The binder covers a helix of a bacterial Trm112 family protein, the loop that follows it, and nearby loop residues that include the end of the chain. This surface mixes nonpolar side chains, charged groups and exposed backbone. All structures and binding effects described here are computed, and none has been measured.

Target sequence: MRAEVSLHPCPKGSLLKPLIPKPMIDKELLEILVCPETGEPLEEAGREIIVRLNELVELGTLVDRSGERVSEKIEGGLICRGGEYLYPVRENIPILLIENSIPVA

Starting binder, a nanobody: QVKLEESGGGLVQAGRSLRLSCAASEHLSSSYVIGWFRQAPGKERESVAVINPIIGAISYADSVKGRFTISRDNAKKTLYLQMNSLKPEDTAVYYCAAFNILRPEDDSWGQGTQVTVSS

In silico complex, binder last:
Amino acid sequence: MRAEVSLHPCPKGSLLKPLIPKPMIDKELLEILVCPETGEPLEEAGREIIVRLNELVELGTLVDRSGERVSEKIEGGLICRGGEYLYPVRENIPILLIENSIPVA
Amino acid sequence: QVKLEESGGGLVQAGRSLRLSCAASEHLSSSYVIGWFRQAPGKERESVAVINPIIGAISYADSVKGRFTISRDNAKKTLYLQMNSLKPEDTAVYYCAAFNILRPEDDSWGQGTQVTVSS
């Protein structure tokens, strides 16, 4: 029963991993970010929400709090717990301006 | 499911006005964006005017600003599009639509009403 299964070493591989850009907000930064309107903590919006909002961007139906149409897709968003507004993230930078927040509730 | 029914389309001479109506089968909560869309022959559908009821913001396509006005009568569950100074390039099928911001399965479109603007 003793097999020399050492396995199949898959390992290696070439552990030249590709450099992966961080598409998300750094966790340490998130811990200090608060909603600019309420001071409440922020958290990343789920992917499903971002996909849906981008569908509305493509339809030309998404409007931010300044009344301007959101014409570019967003890469992510920050929302406070139970919050009514999403703050867009573009190029890994959170846009924490009340007038650019997107109503979502 | 919300049903939407457009009316008020027709043939009209350039420079004249038309008012479109969209009747909803039930009241729409503030979680919906509502508005008017149009599709001209051989072109993609475009948004014309939308209302975000959470903040009351209204957005118009650049091509209709100053000529078209969206409004609603909540008691009648009706959305309107007042179209002034019509141009031949406004010729299209006009659709009323309601989009639930977070629940796409609740989106609804009307059947469309034809607007034809003759020169």

Numbering runs sequentially along each chain, with no antibody scheme. At the start, the binder's CDR3 loop meets the target helix around R52, its CDR2 loop reaches target loop residues including T61, R65 and P103, and its framework touches G60, T61 and R69. Each swap is made in the binder and judged against the running best, initially the starting design.

What does I to L at position 58, in CDR2, do?

Result: The prediction is about level, and the swap is not kept. I58 only grazes target G67, and leucine finds no steady partner, which suggests a peripheral position. Elsewhere, binder L102 gains contact with target V104, while binder S47 loses its hydrogen bond to target G60.

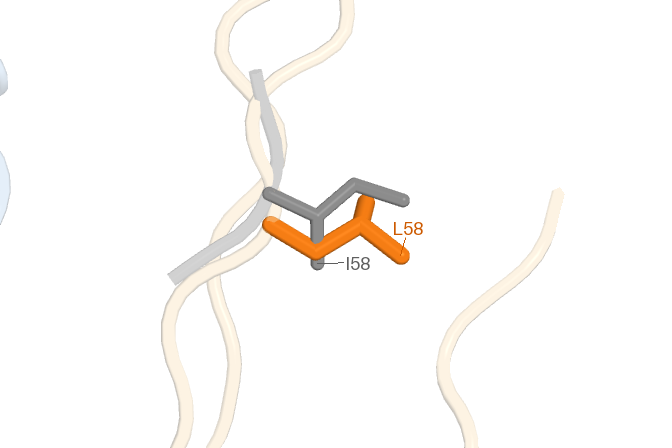
I to L at position 58, with the old side chain gray and the new one orange; target residues, blue in close-ups, are too distant to appear here. In every panel, a dashed line is a polar contact in that particular model; only those that persist from model to model count as bonds in the text.

How does F to Y at position 99, in CDR3, fare?

Result: The variant is a poorer predicted binder. F99 rests against target L56, L59 and T61, whereas the tyrosine variant cannot be placed reliably. The added hydroxyl may be unwelcome on this largely nonpolar patch.

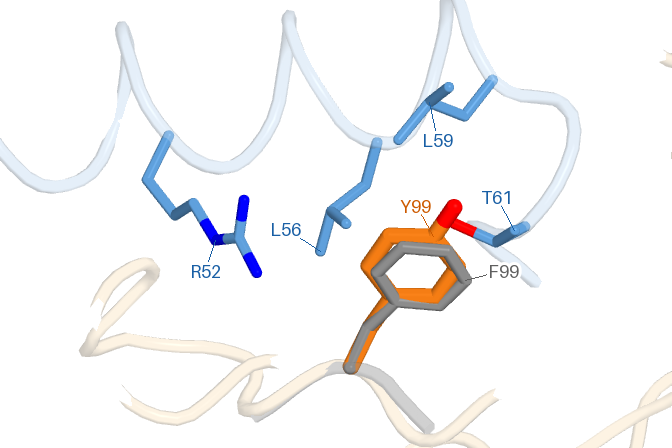
F to Y at position 99, beside target R52, L56, L59 and T61.

What follows from P to D at position 104, in CDR3?

Result: It comes out far behind in the prediction. P104 lies against target R52, and although aspartate could in principle pair with arginine, no dependable complex emerges. The spot may suit a compact, uncharged residue.

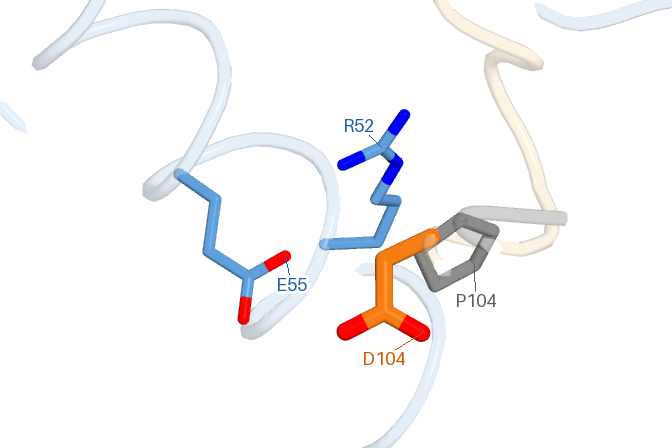
P to D at position 104, with target R52 and E55.

And P to A at position 104?

Result: Predicted binding hardly changes, and proline stays. Alanine keeps the contact with target R52, so the proline ring itself seems dispensable.

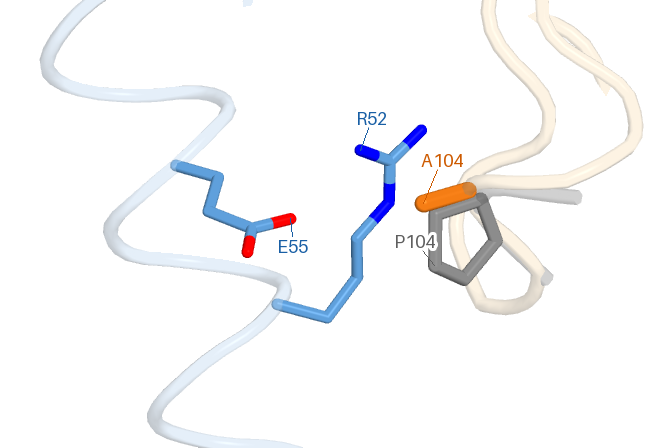
P to A at position 104, with target R52 and E55.

What happens with I to W at position 101, in CDR3?

Result: By the model, this variant is far less likely to bind. I101 touches target V104, and its backbone hydrogen-bonds to target R52. With tryptophan the binding arrangement is uncertain, perhaps because the double ring needs too much room.

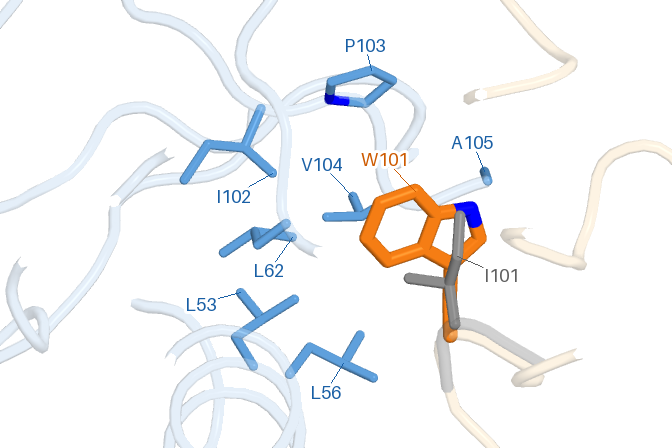
I to W at position 101, among target L53, L56, L62 and V104.

How does L to R at position 102, in CDR3, compare?

Result: It comes out ahead in the prediction and becomes the running best. Leucine leaned on target I49, whereas arginine hydrogen-bonds to the backbone of target G83 and V104. Its long reach and hydrogen-donating tip probably suit exposed carbonyl oxygens. The gain comes even though binder I54 loses its packing against target A105.

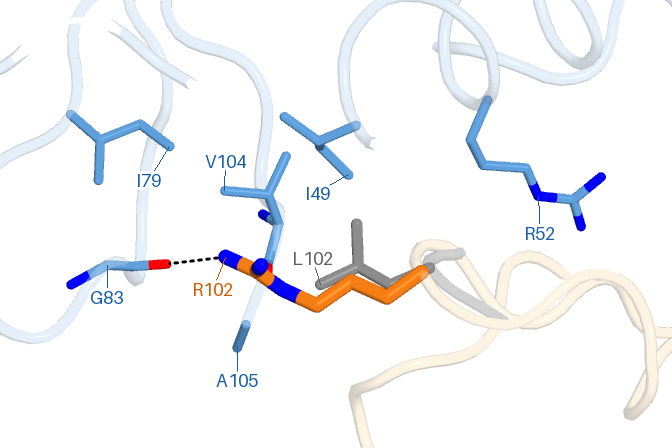
L to R at position 102, near target I49, G83 and V104.

What is the effect of D to S at position 107, in CDR3?

Result: A much weaker binder is expected. D107 forms a salt bridge with target R52, and the serine variant has no convincing placement. Short and neutral, serine cannot replace that charge pairing, which likely anchors the loop to the helix.

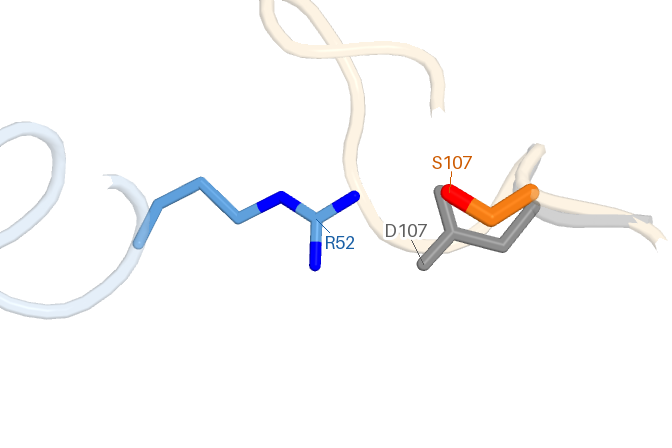
D to S at position 107, overlaid on the earlier design's pose, with target R52.

Where does P to I at position 104 leave the design?

Result: The variant is a far poorer predicted binder. Isoleucine meets target R52 just as proline does, so the contacts do not explain the drop. Since alanine is tolerated, branched bulk may be the difficulty.

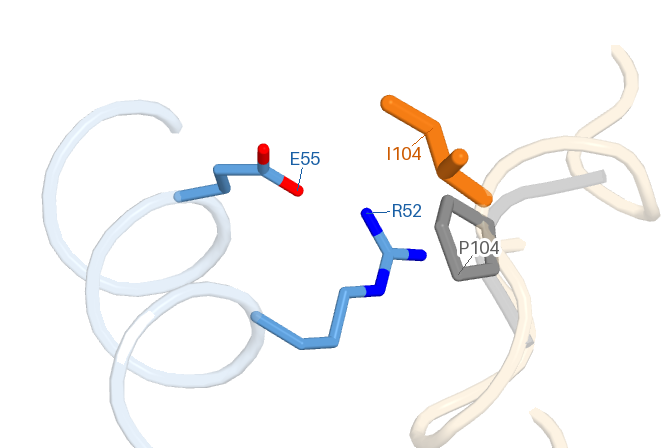
P to I at position 104, with target R52 and E55.

What about F to E at position 99?

Result: The prediction puts it far behind. The ring that covered target L56, L59 and T61 is gone, and the model settles on no clear complex. Burying a charge against leucines is probably costly.

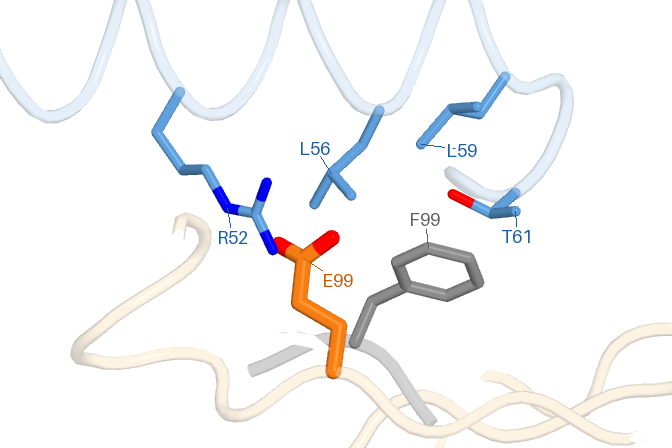
F to E at position 99, overlaid on the earlier design's pose, with target R52, L56, L59 and T61.

And F to V at position 99?

Result: The model finds it about as likely to bind, and phenylalanine remains. Valine only brushes target R52, L56 and L59, while binder I54 regains packing against target A105. Taken with tyrosine and glutamate, this suggests that nonpolar character matters more here than an aromatic ring.

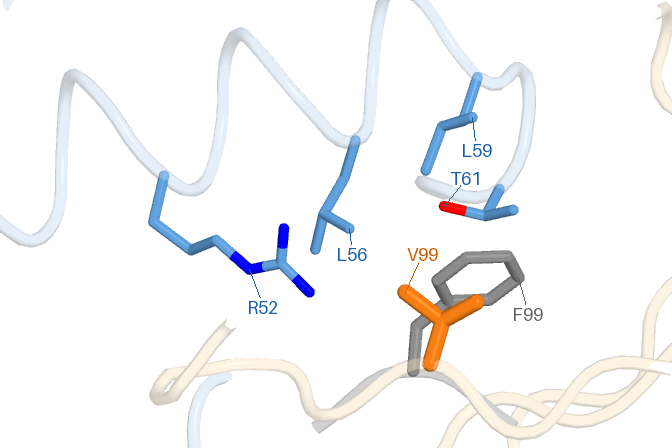
F to V at position 99, beside target R52, L56, L59 and T61.

How does I to V at position 58 turn out?

Result: Predicted binding is much the same, so the running best stands. Both side chains merely skim target G67, again pointing to a minor role.

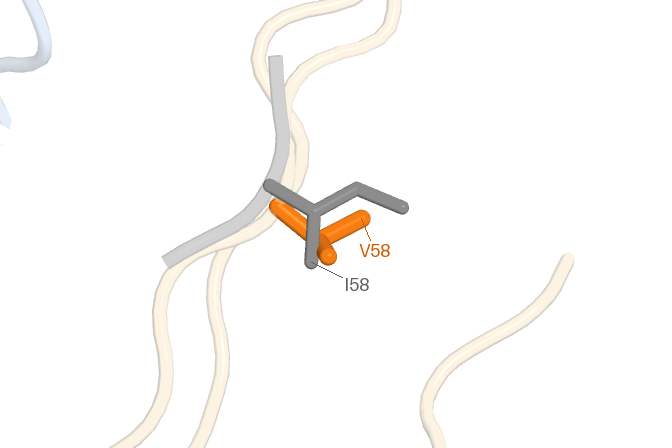
I to V at position 58, with no target residue near enough to draw.

What does R to W at position 102 do?

Result: This variant is expected to be a far weaker binder. Tryptophan lies against target I49 and V104 and keeps the hydrogen bond to the V104 backbone, but loses the one to G83. Binder S30 also gains a hydrogen bond to the backbone of target A105. These additions apparently cannot replace arginine's flexible, charged tip.

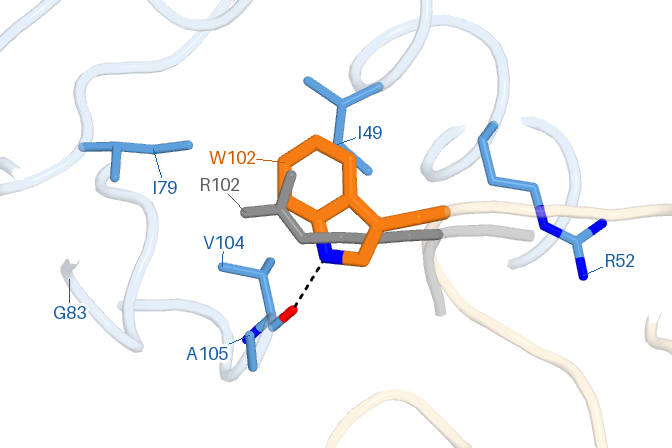
R to W at position 102, near target I49, G83 and V104.

And R to Y at position 102?

Result: It too falls far behind in the prediction. Arginine's hydrogen bonds to target G83 and V104 give way to an uncertain binding arrangement. A rigid aromatic ring seems a poor substitute, even with a hydroxyl.

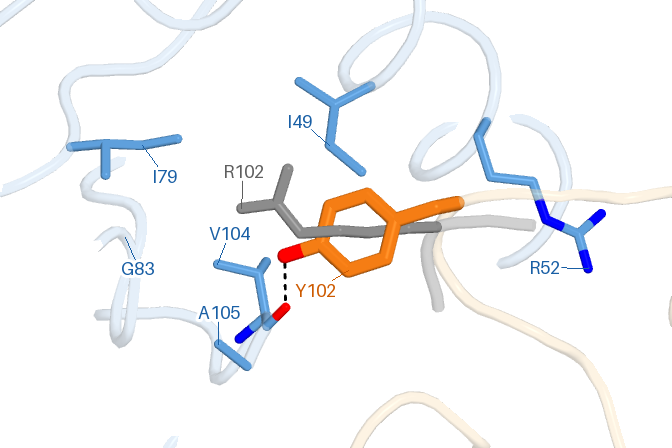
R to Y at position 102, near target I49, G83 and V104.

What comes of I to F at position 101?

Result: The variant is less likely to bind, by the model. Phenylalanine keeps contact with target V104 and adds L56, while binder I54 and I55 gain packing against target A105 and Y85, respectively. However, binder R102 loses its hydrogen bond to V104. As with tryptophan, extra bulk may disturb the loop's fit.

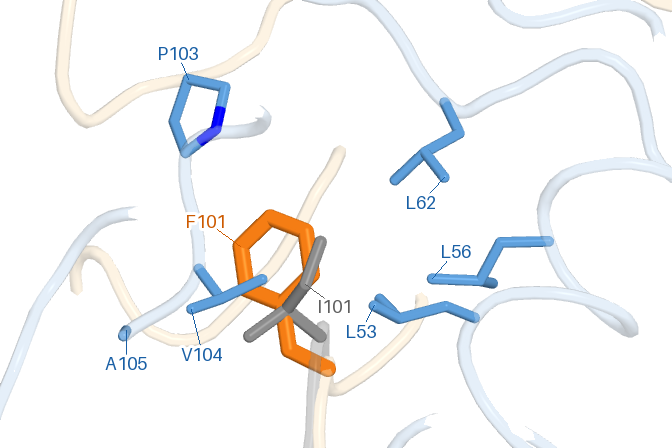
I to F at position 101, among target L53, L56 and V104.

How does V to Y at position 50, in CDR2, fare?

Result: It is a poorer predicted binder. Valine touches target T61, whereas tyrosine spreads over G60, T61 and V63 and hydrogen-bonds to the G60 backbone. Binder V33 loses its contact with T61, so crowding is possible, but the contacts offer no clear explanation.

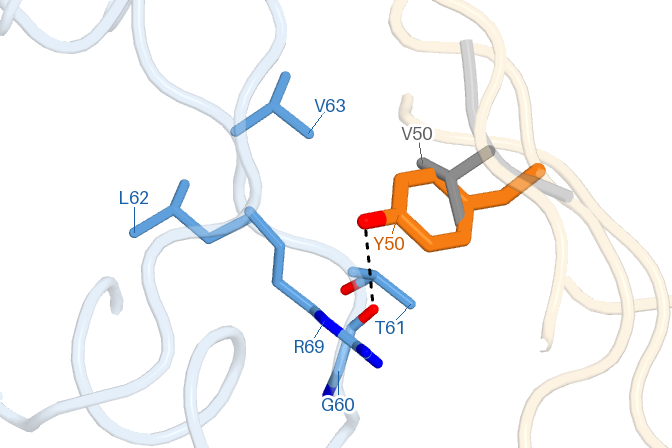
V to Y at position 50, with target G60, T61 and V63.

What happens with S to R at position 59, in CDR2?

Result: Weaker binding is expected. Serine scarcely reaches target V63 and R69, while arginine forms a salt bridge with target E68 and lies against R69. The nearby like charge of R69 may outweigh the new bridge.

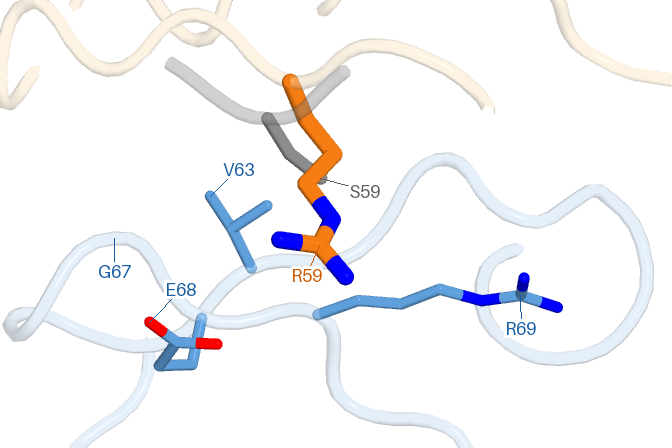
S to R at position 59, with target V63, E68 and R69.

What is the effect of I to R at position 54, in CDR2?

Result: The variant is a better predicted binder and becomes the running best, retaining R102. Isoleucine made only glancing contact with target Y85 and A105. Arginine forms a salt bridge with target E84 and rests against P103 and A105, so it probably helps by combining charge pairing with packing.

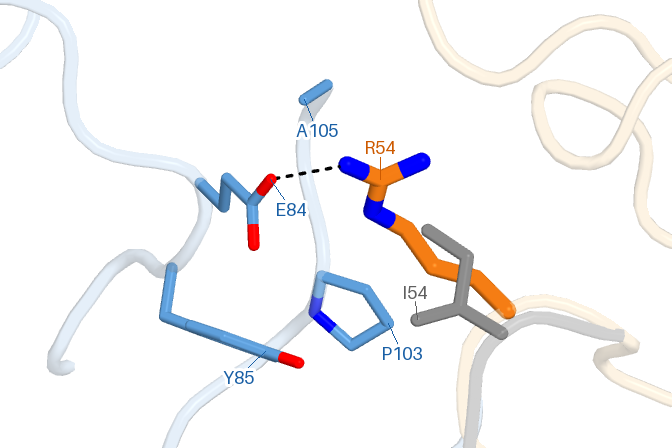
I to R at position 54, with target E84, Y85, P103 and A105.

How does P to L at position 53, in CDR2, compare?

Result: It comes out ahead in the prediction and is carried forward. Neither residue has a steady target contact, and binder V33 loses touch with target T61, so the contacts leave the gain unexplained. Replacing proline might let the loop settle differently.

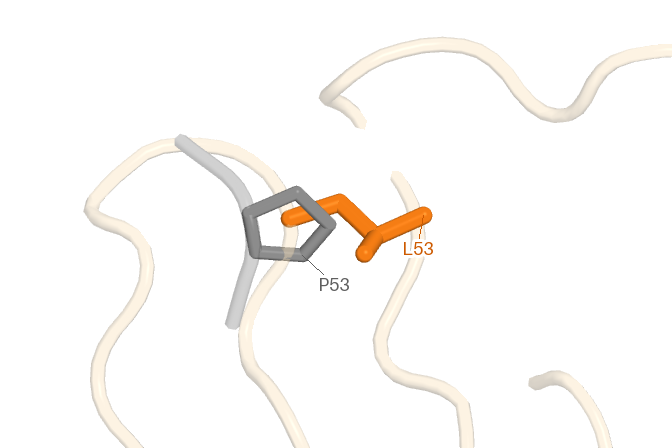
P to L at position 53, with no target residue near enough to draw.

The overall best design combines L to R at position 102, I to R at position 54 and P to L at position 53. It is a far better predicted binder than the start, and its interface is modelled with confidence.

Final sequence: QVKLEESGGGLVQAGRSLRLSCAASEHLSSSYVIGWFRQAPGKERESVAVINLRIGAISYADSVKGRFTISRDNAKKTLYLQMNSLKPEDTAVYYCAAFNIRRPEDDSWGQGTQVTVSS

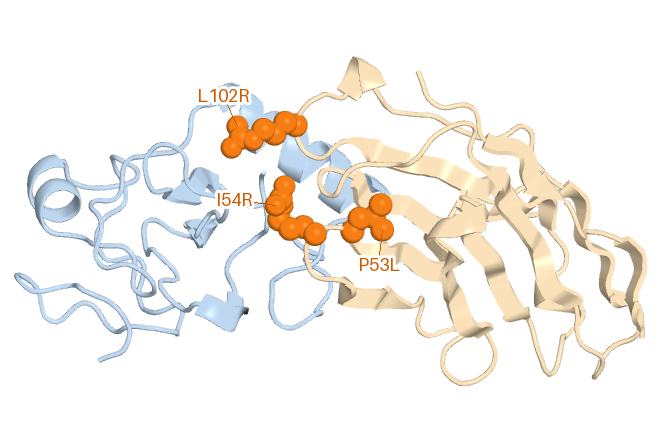
The whole final complex, with the target pale blue, the binder pale orange and the side chains that differ from the start as orange spheres.

Against this target, the predictions favor a CDR3 that fits closely on the helix. That means a nonpolar residue at binder position 99, phenylalanine or valine, facing target L56 and L59, and isoleucine at 101 against target L53, L56 and V104. Around target R52, they favor proline or alanine at binder position 104 and aspartate at 107, alongside a backbone hydrogen bond from binder N100.

On the target's loops, they favor arginine at binder position 102 to reach the backbone of target V104, and arginine at 54 to pair with target E84. Valine at binder position 50 suits target T61, leucine is preferred to proline at 53, and the nonpolar swaps at 58 matter little.

The binder changes to avoid, by the model, are polar or charged groups at 99, aromatic rings at 50, 101 and 102, aspartate or isoleucine at 104, arginine at 59, and loss of the acid at 107. An added contact does not by itself make a better predicted binder.